# A nanobody against a clostridial putative Se/S carrier protein

The starting design is a 122-residue nanobody, modelled with its CDR3 loop lying against an arginine-bearing loop of the target and its framework touching neighbouring helices. The target is a putative Se/S carrier protein-like domain-containing protein from Clostridia, possibly just one domain of it.

Target sequence: MDVRMITVSSQTIAIKAQRMLRKNGIRCKIVRPSPRQTPHGCGFGLQVDVYSVAAAMDFLEAADIPFGDVVG

Starting nanobody: EVQLQASGGGFVQPGGSLRLSCAASGATIDDGDMGWFRQAPGKEREFVSAIIGPNPNLHYYADSVKGRFTISRDNSKNTVYLQMNSLRAEDTATYYCAWRSGDSDSLGYDYWGQGTQVTVSS

Backbone model:
Amino acid sequence: MDVRMITVSSQTIAIKAQRMLRKNGIRCKIVRPSPRQTPHGCGFGLQVDVYSVAAAMDFLEAADIPFGDVVG
Amino acid sequence: EVQLQASGGGFVQPGGSLRLSCAASGATIDDGDMGWFRQAPGKEREFVSAIIGPNPNLHYYADSVKGRFTISRDNSKNTVYLQMNSLRAEDTATYYCAWRSGDSDSLGYDYWGQGTQVTVSS
Repeated sequence: MDVRMITVSSQTIAIKAQRMLRKNGIRCKIVRPSPRQTPHGCGFGLQVDVYSVAAAMDFLEAADIPFGDVVG
Repeated sequence: EVQLQASGGGFVQPGGSLRLSCAASGATIDDGDMGWFRQAPGKEREFVSAIIGPNPNLHYYADSVKGRFTISRDNSKNTVYLQMNSLRAEDTATYYCAWRSGDSDSLGYDYWGQGTQVTVSS
């Protein structure tokens, strides 16, 4: 219930991000955003515990992995 | 049965320090993740800090506490600590420790202590 999704533009980016977050101890799950969350049905999300979002974003930024909005 | 006992709260003036402890039984705490959370009256529960798995260098902090709070773990006592420095009135809350097994599929935490009260007031 207490999860958030960090949006990313491609499966390749999502896989790179998940691997990096796992190496830093952050659990995350690759998901497809709902149609309401992305009208085009494209894109991917990194689902993380709400309390890990800030740390996840810090790691993504440090690794120059691009991400979009945090939703949920 | 996993049980967590948080302690060390109290009354302190702004700028002061407190050290919270969370003693665990029924699990070896470095086999999973240990976190600190807090909840002020009328507010949502908020992440404070976490220490992840057996690697003692994997620790995280909410932006609001970075530079002031330090999480640490003593595996010989099966206990995690939160050193809180430069305390502010907005740090007033009930502080909860939480644990989850490394084997857990949960993205969040599965076991929670009853909490310890921290009150920062002049």

Every structure and every effect on binding here is a computer prediction, with nothing measured. Numbering runs sequentially along each chain, without an antibody scheme.

In CDR3, binder S104 and S106 form backbone hydrogen bonds with target R27. Binder R100 rests against that arginine despite their shared positive charge, and binder L107 lies across target R27, C28 and Q47. From the framework, F37 meets target Y51 and Y60 meets target N24. Each round makes substitutions in the parent sequence, meaning the best design so far.

## CDR3 around target R27

What does S104→T + D105→E do to the starting design?

It ranks about the same, so the parent sequence stays. Binder T104 keeps the backbone hydrogen bond to target R27 and adds a further hydrogen bond to it, while E105 only grazes R27, as the aspartate does. Both substitutions preserve the side chain's character, and the added bond brings no evident gain.

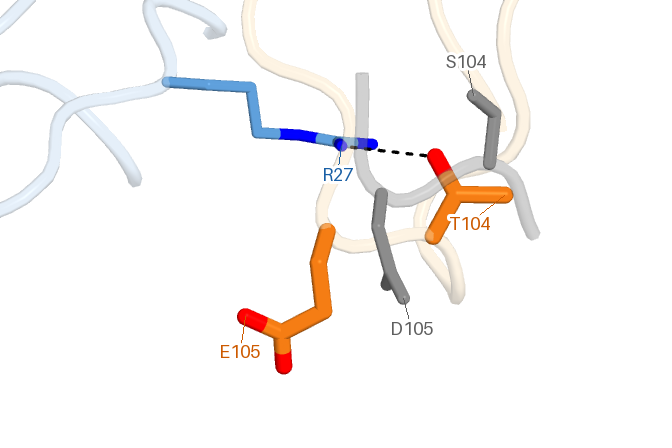
S104→T + D105→E beside target R27, with old side chains in gray, new ones in orange and target residues in blue. In every panel, a dashed line is a polar contact in that particular model; the text goes by what most predictions agree on, which may be fewer bonds.

How does the nanobody fare with S101→T + D105→S?

The modelled interface deteriorates. Both original CDR3 residues make only glancing contact with target R27, yet the variant cannot be placed reliably on the target. A branched side chain at 101 might disturb the loop, or the negative charge at 105 might be missed near an arginine, but the pair does not separate these possibilities.

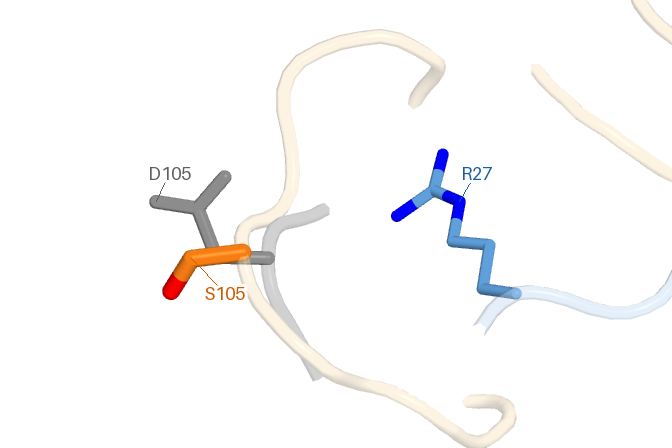
D105→S, shown with target R27.

What happens with R100→Y + L107→H?

The variant ranks worse, and its position on the target becomes uncertain. Tyrosine removes the like-charge pairing of binder R100 with target R27, which might seem helpful, but arginines can also stack through their flat ends. Meanwhile, a polar histidine replaces the leucine covering target R27, C28 and Q47. Either substitution could be responsible.

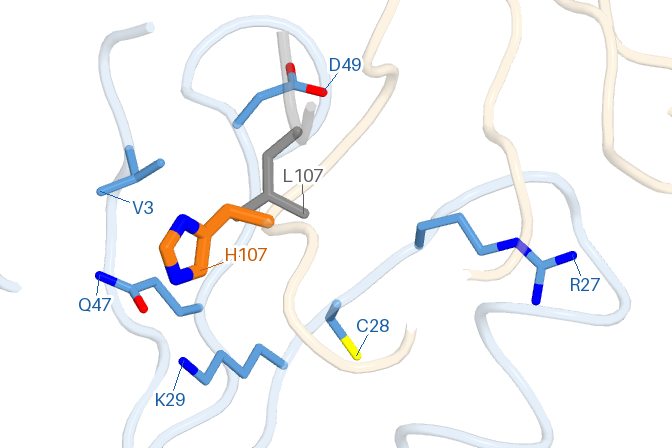
L107→H among target V3, R27, C28, K29, Q47 and D49.

And with R100→Q + L107→I?

Predicted affinity falls, again without a dependable binding arrangement. Glutamine is long and polar but uncharged, and isoleucine is as hydrophobic as leucine but branches closer to the backbone. Keeping those broad properties is apparently insufficient at one or both of these binder positions beside target R27.

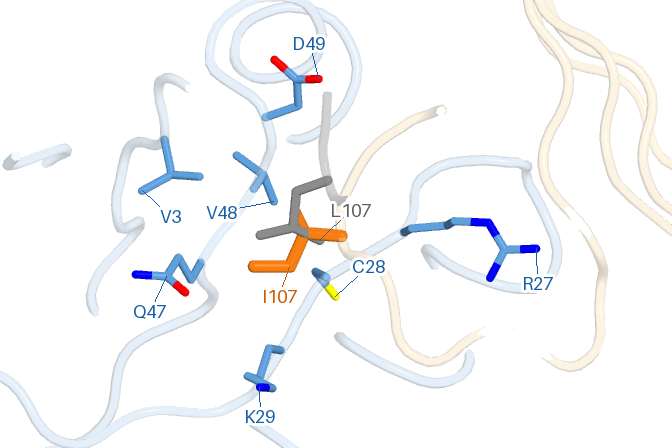
L107→I with target V3, R27, C28, K29, Q47, V48 and D49.

What is the effect of G102→N?

The ranking is essentially unchanged, and the starting design remains the parent sequence. Binder position 102 just brushes target R27 as either glycine or asparagine. The loop seems to have room for a side chain here without putting it to use.

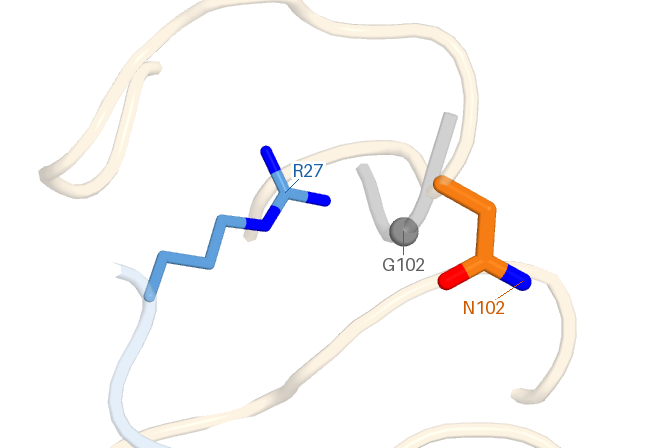
G102→N next to target R27.

Where does R100→S + D105→E leave the design?

It is expected to be a weaker binder, with no convincing placement on the target. Serine is too short to reproduce the way binder R100 lies against target R27. Since E105 is tolerated in the opening round, suspicion leans toward the loss of the arginine, although this pair does not isolate it.

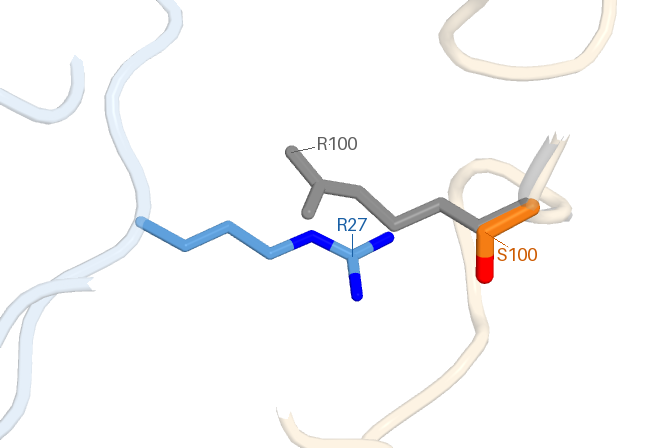
R100→S near target R27, with the variant laid onto the earlier design's pose.

## CDR2 and the loop at target G25

What comes of P54→I + G102→N?

The modelled interface improves greatly, and this variant becomes the parent sequence. In CDR2, P54 has no consistent contact with the target, whereas I54 settles against target G25. N102 still only skims target R27, and G102→N alone makes no difference, which points to the isoleucine. Glycine leaves its backbone exposed, plausibly offering a hydrophobic side chain a close fit, and removing proline may also free CDR2 to adjust.

The nanobody shifts as a result of the pair. Binder A50 and Y60 now meet target Y51, and binder N55 hydrogen-bonds to the backbone of target N24. Binder F37 leaves Y51, and S106 loses its backbone bond to R27.

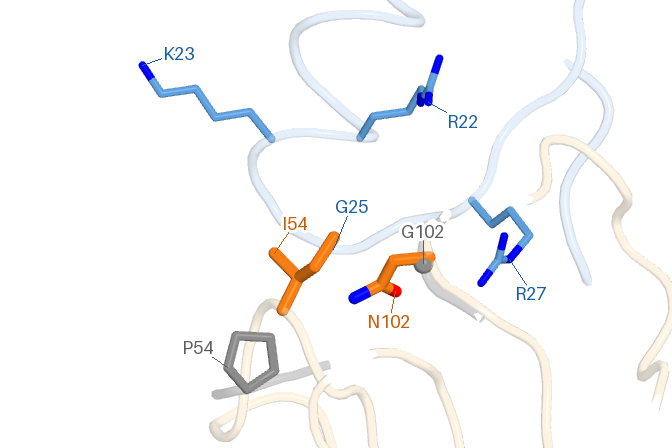
P54→I + G102→N with target R22, K23, G25 and R27, the old binder laid onto the new pose.

How does L58→P affect this arrangement?

It ranks far worse. Binder L58 lightly touches target N24, G25 and I26, while proline holds no lasting contact. The nanobody moves, losing the contacts just gained by A50, N55 and Y60 and recovering starting ones, including F37 against target Y51 and the S106 bond to target R27. Proline restricts the backbone and has no amide hydrogen, so it may deny CDR2 the shape the newer arrangement needs.

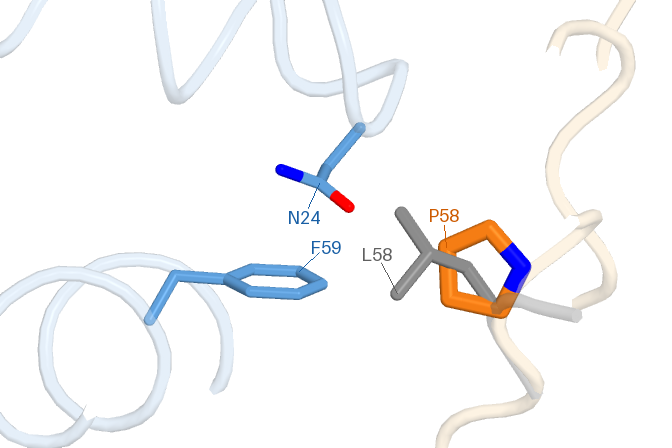
L58→P with target N24 and F59, the old binder laid onto the new pose.

## Side chains facing target D49, Y51, G25 and R27

What does R100→W do?

Predicted affinity drops sharply, and no reliable complex emerges. In the current parent sequence, binder R100 lies against target R27, forms a salt bridge with target D49 and hydrogen-bonds to target Y51. Tryptophan offers a flat surface but no positive charge for D49. This single substitution suggests that the arginine's interactions outweigh any repulsion from R27.

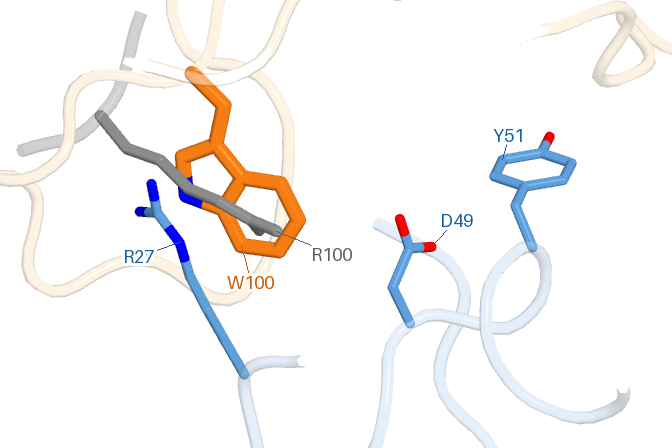
R100→W beside target R27, D49 and Y51.

What follows from I54→Y?

The variant is expected to be a much weaker binder. Tyrosine rests on target G25 just as isoleucine does, so the contacts do not explain the drop. Given the result with proline too, one inference is that this binder position favors isoleucine's particular size and shape.

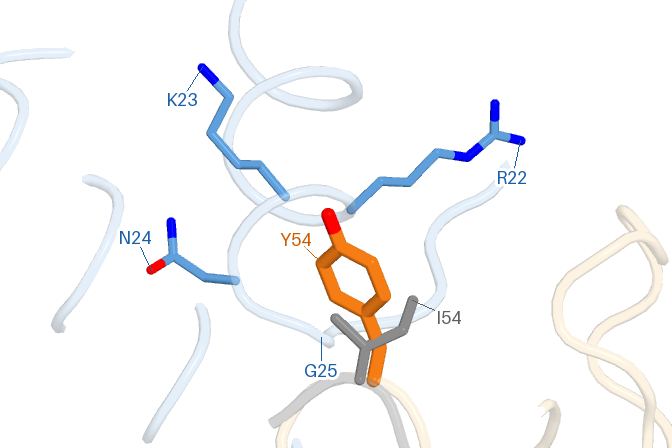
I54→Y with target R22, K23, N24 and G25.

How does R100→T + S104→D rank?

It ranks far worse, and the prediction cannot settle on a placement. Threonine lacks the reach and charge with which binder R100 engages target D49 and Y51. An aspartate at 104 might look complementary to target R27, but the serine's bond there is a backbone one that needs no charge. Any separate effect of D104 is hidden by the change at 100.

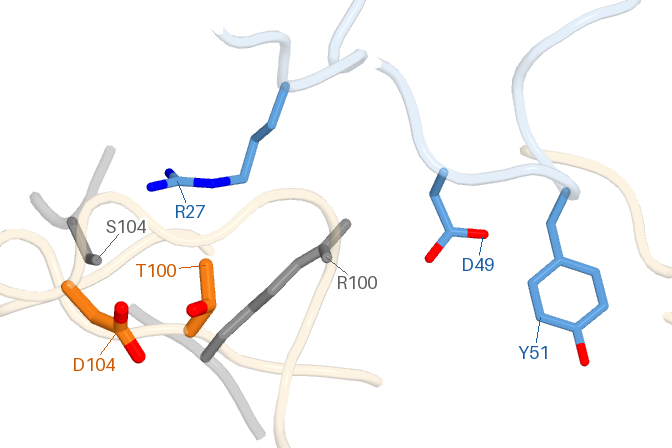
R100→T + S104→D near target R27, D49 and Y51.

What happens when CDR3 takes Y109→N?

The modelled interface deteriorates badly. Binder Y109 hydrogen-bonds to target Y51, whereas asparagine keeps no regular contact with the target. Asparagine can make hydrogen bonds too, but it probably falls short of a partner that tyrosine reaches with its long, rigid ring.

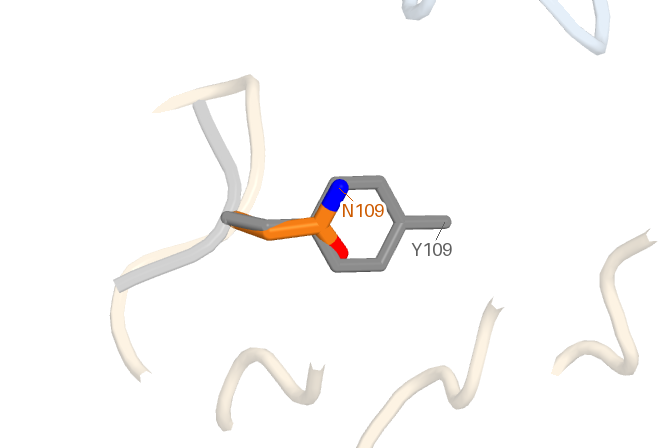
Y109→N, with the old binder laid onto the new pose and no target residue close enough to draw.

## The edges of the interface

What is the outcome of G108→P?

Predicted affinity rises, and the substitution joins the parent sequence. Binder G108 only grazes target M1, and proline makes no persistent contact in this model. The gains lie earlier in CDR3, where D105 hydrogen-bonds to target Q18 and S106 regains its backbone bond to target R27. Replacing flexible glycine with proline may hold the loop in a shape that suits these bonds.

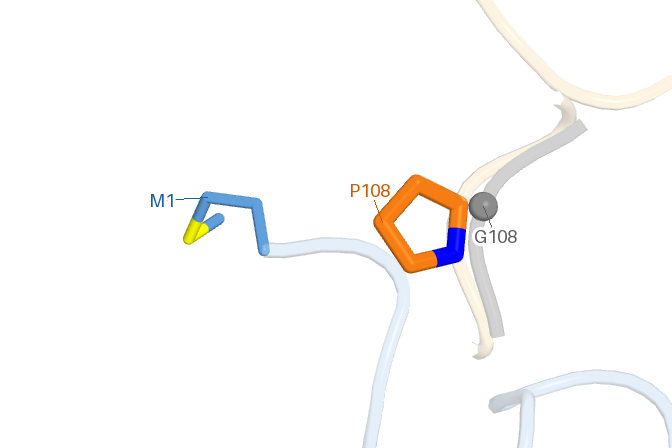
G108→P beside target M1.

How does the design respond to D30→S in CDR1?

It ranks much worse. Neither residue at binder position 30 maintains contact with the target, yet the interface changes elsewhere. The bonds from binder D105 to target Q18 and from S106 to R27 disappear, as does the contact of L107 with V3. In their place, binder R45 forms a salt bridge with target D2, P108 meets D2 and L107 meets D49. The effect seems indirect, perhaps through loop shape or overall charge, and the contacts do not reveal the route.

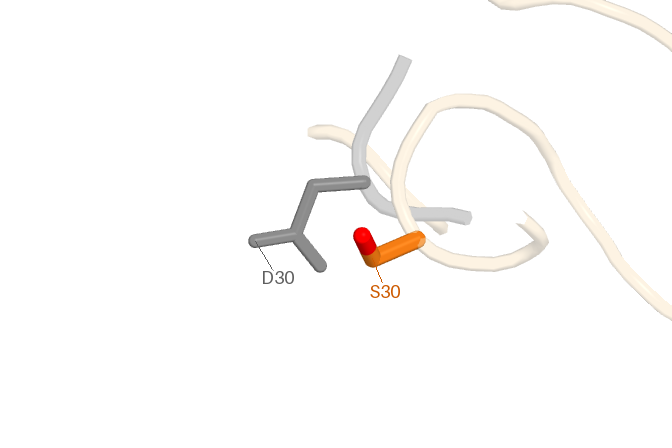
D30→S, with no target residue near enough to be drawn.

## CDR2 and CDR3 along the target's G25–R27 loop

What does I52→G + S106→N bring?

The modelled interface improves, and both substitutions are carried forward. Binder I52 lies against target G25, a contact that glycine gives up, while N106 keeps the serine's backbone bond to target R27. No new contact accounts for the gain. Glycine might ease crowding in CDR2, or asparagine might suit the CDR3 turn, but neither is tested alone.

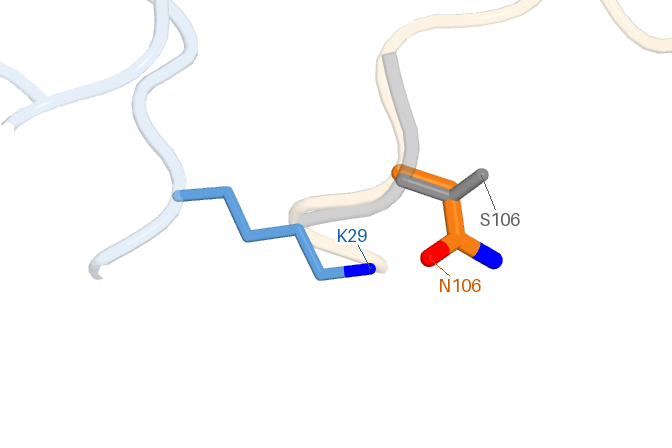
S106→N with target K29.

What about L58→I + S104→E?

Predicted affinity falls steeply, and the variant has no trustworthy placement. In this parent sequence, binder L58 sits against target G25 and S104 makes a backbone bond to target R27. Isoleucine moves the branch point at 58, while glutamate adds length and charge at 104. Either could upset the fit.

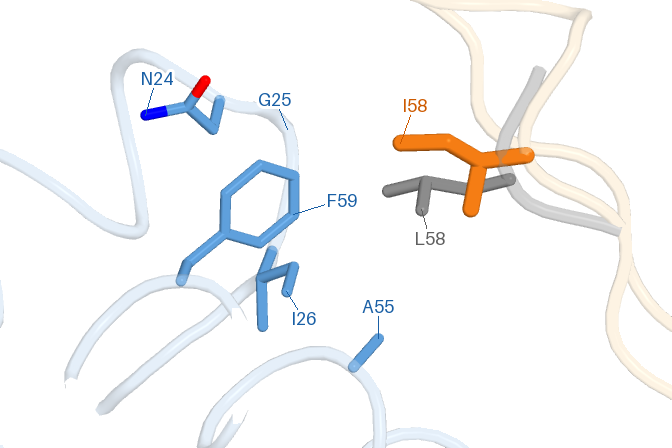
L58→I with target N24, G25, I26, A55 and F59, the variant laid onto the earlier design's pose.

What effect does N57→D have?

The variant ranks about level with the parent sequence, which is kept. Neither residue at this CDR2 position stays in contact with the target. A similarly sized side chain with a negative charge therefore seems to have little to gain or disrupt.

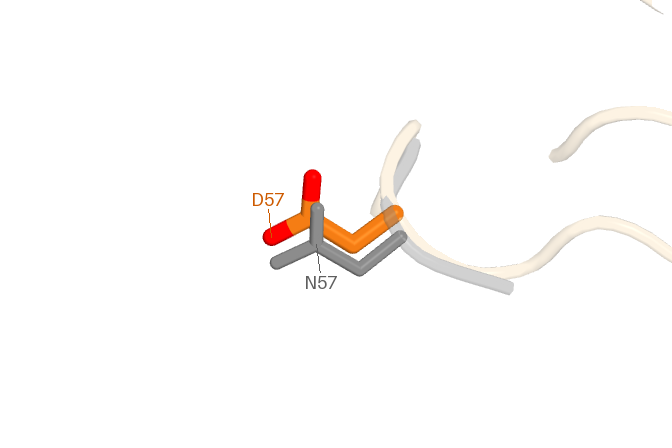
N57→D, which has no target residue close enough to show.

How does R100→K + S101→T turn out?

It is expected to be a far weaker binder, and its position on the target is unresolved. Lysine retains the charge that binder R100 offers target D49, but lacks the flat, multi-donor group that also engages target R27 and Y51. Binder S101 makes a backbone bond to R27 in the parent sequence, which a branched threonine could disturb. T101 also appears in an earlier lower-ranked pair, so lysine cannot be blamed alone.

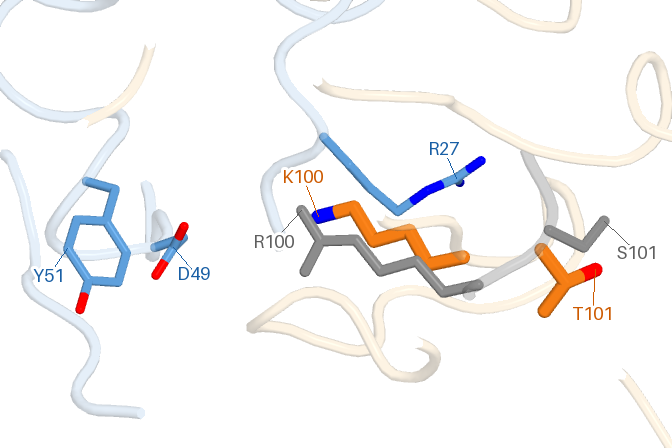
R100→K + S101→T with target R27, D49 and Y51.

## The resulting complex

The best design overall carries I52→G + P54→I + G102→N + S106→N + G108→P. It ranks far better than the start, and its interface is predicted with confidence.

Final nanobody: EVQLQASGGGFVQPGGSLRLSCAASGATIDDGDMGWFRQAPGKEREFVSAIGGINPNLHYYADSVKGRFTISRDNSKNTVYLQMNSLRAEDTATYYCAWRSNDSDNLPYDYWGQGTQVTVSS

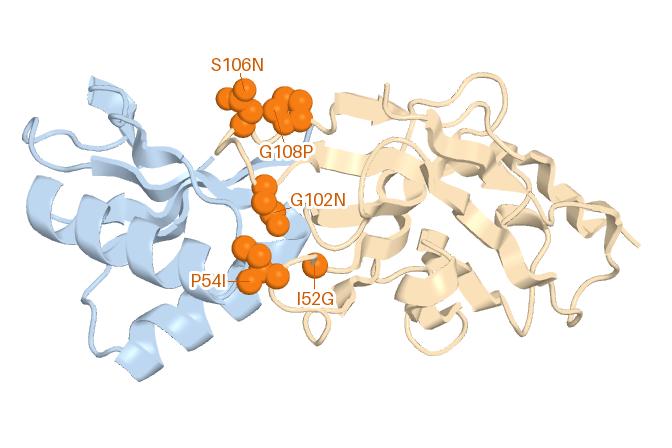
The whole final complex, with the target in pale blue, the binder in pale orange and side chains that differ from the start as orange spheres.

## What this target wants from a binder

The predictions favor a binder that surrounds target R27. Binder S101, S104 and N106 make backbone hydrogen bonds with it, D33 supplies a salt bridge, and R100 and L107 lie against it. Arginine is favored at 100, where it also reaches target D49 and Y51, and every variant replacing it ranks worse. Leucine at 107 also covers target V3, Q47 and V48, while the acidic D105 engages target Q18 and R22.

Around target G25, the models favor aliphatic side chains, I54 and L58, with binder N55 bonding to the backbone of target N24. Target Y51 is met by binder F47, A50 and Y60, and by a hydrogen bond from the long tyrosine at 109. Proline is favored at 108, where it touches target M1 in the final model and may steady CDR3. G52 and N106 are supported only as a pair.

The predictions argue against tyrosine at 54, proline at 58, asparagine at 109 and serine at 30, even though that last position does not touch the target. Acidic residues at 104 and threonine at 101 appear only in lower-ranked pairs, so they merit caution, while the modest changes tried at 57 and 102 make little predicted difference.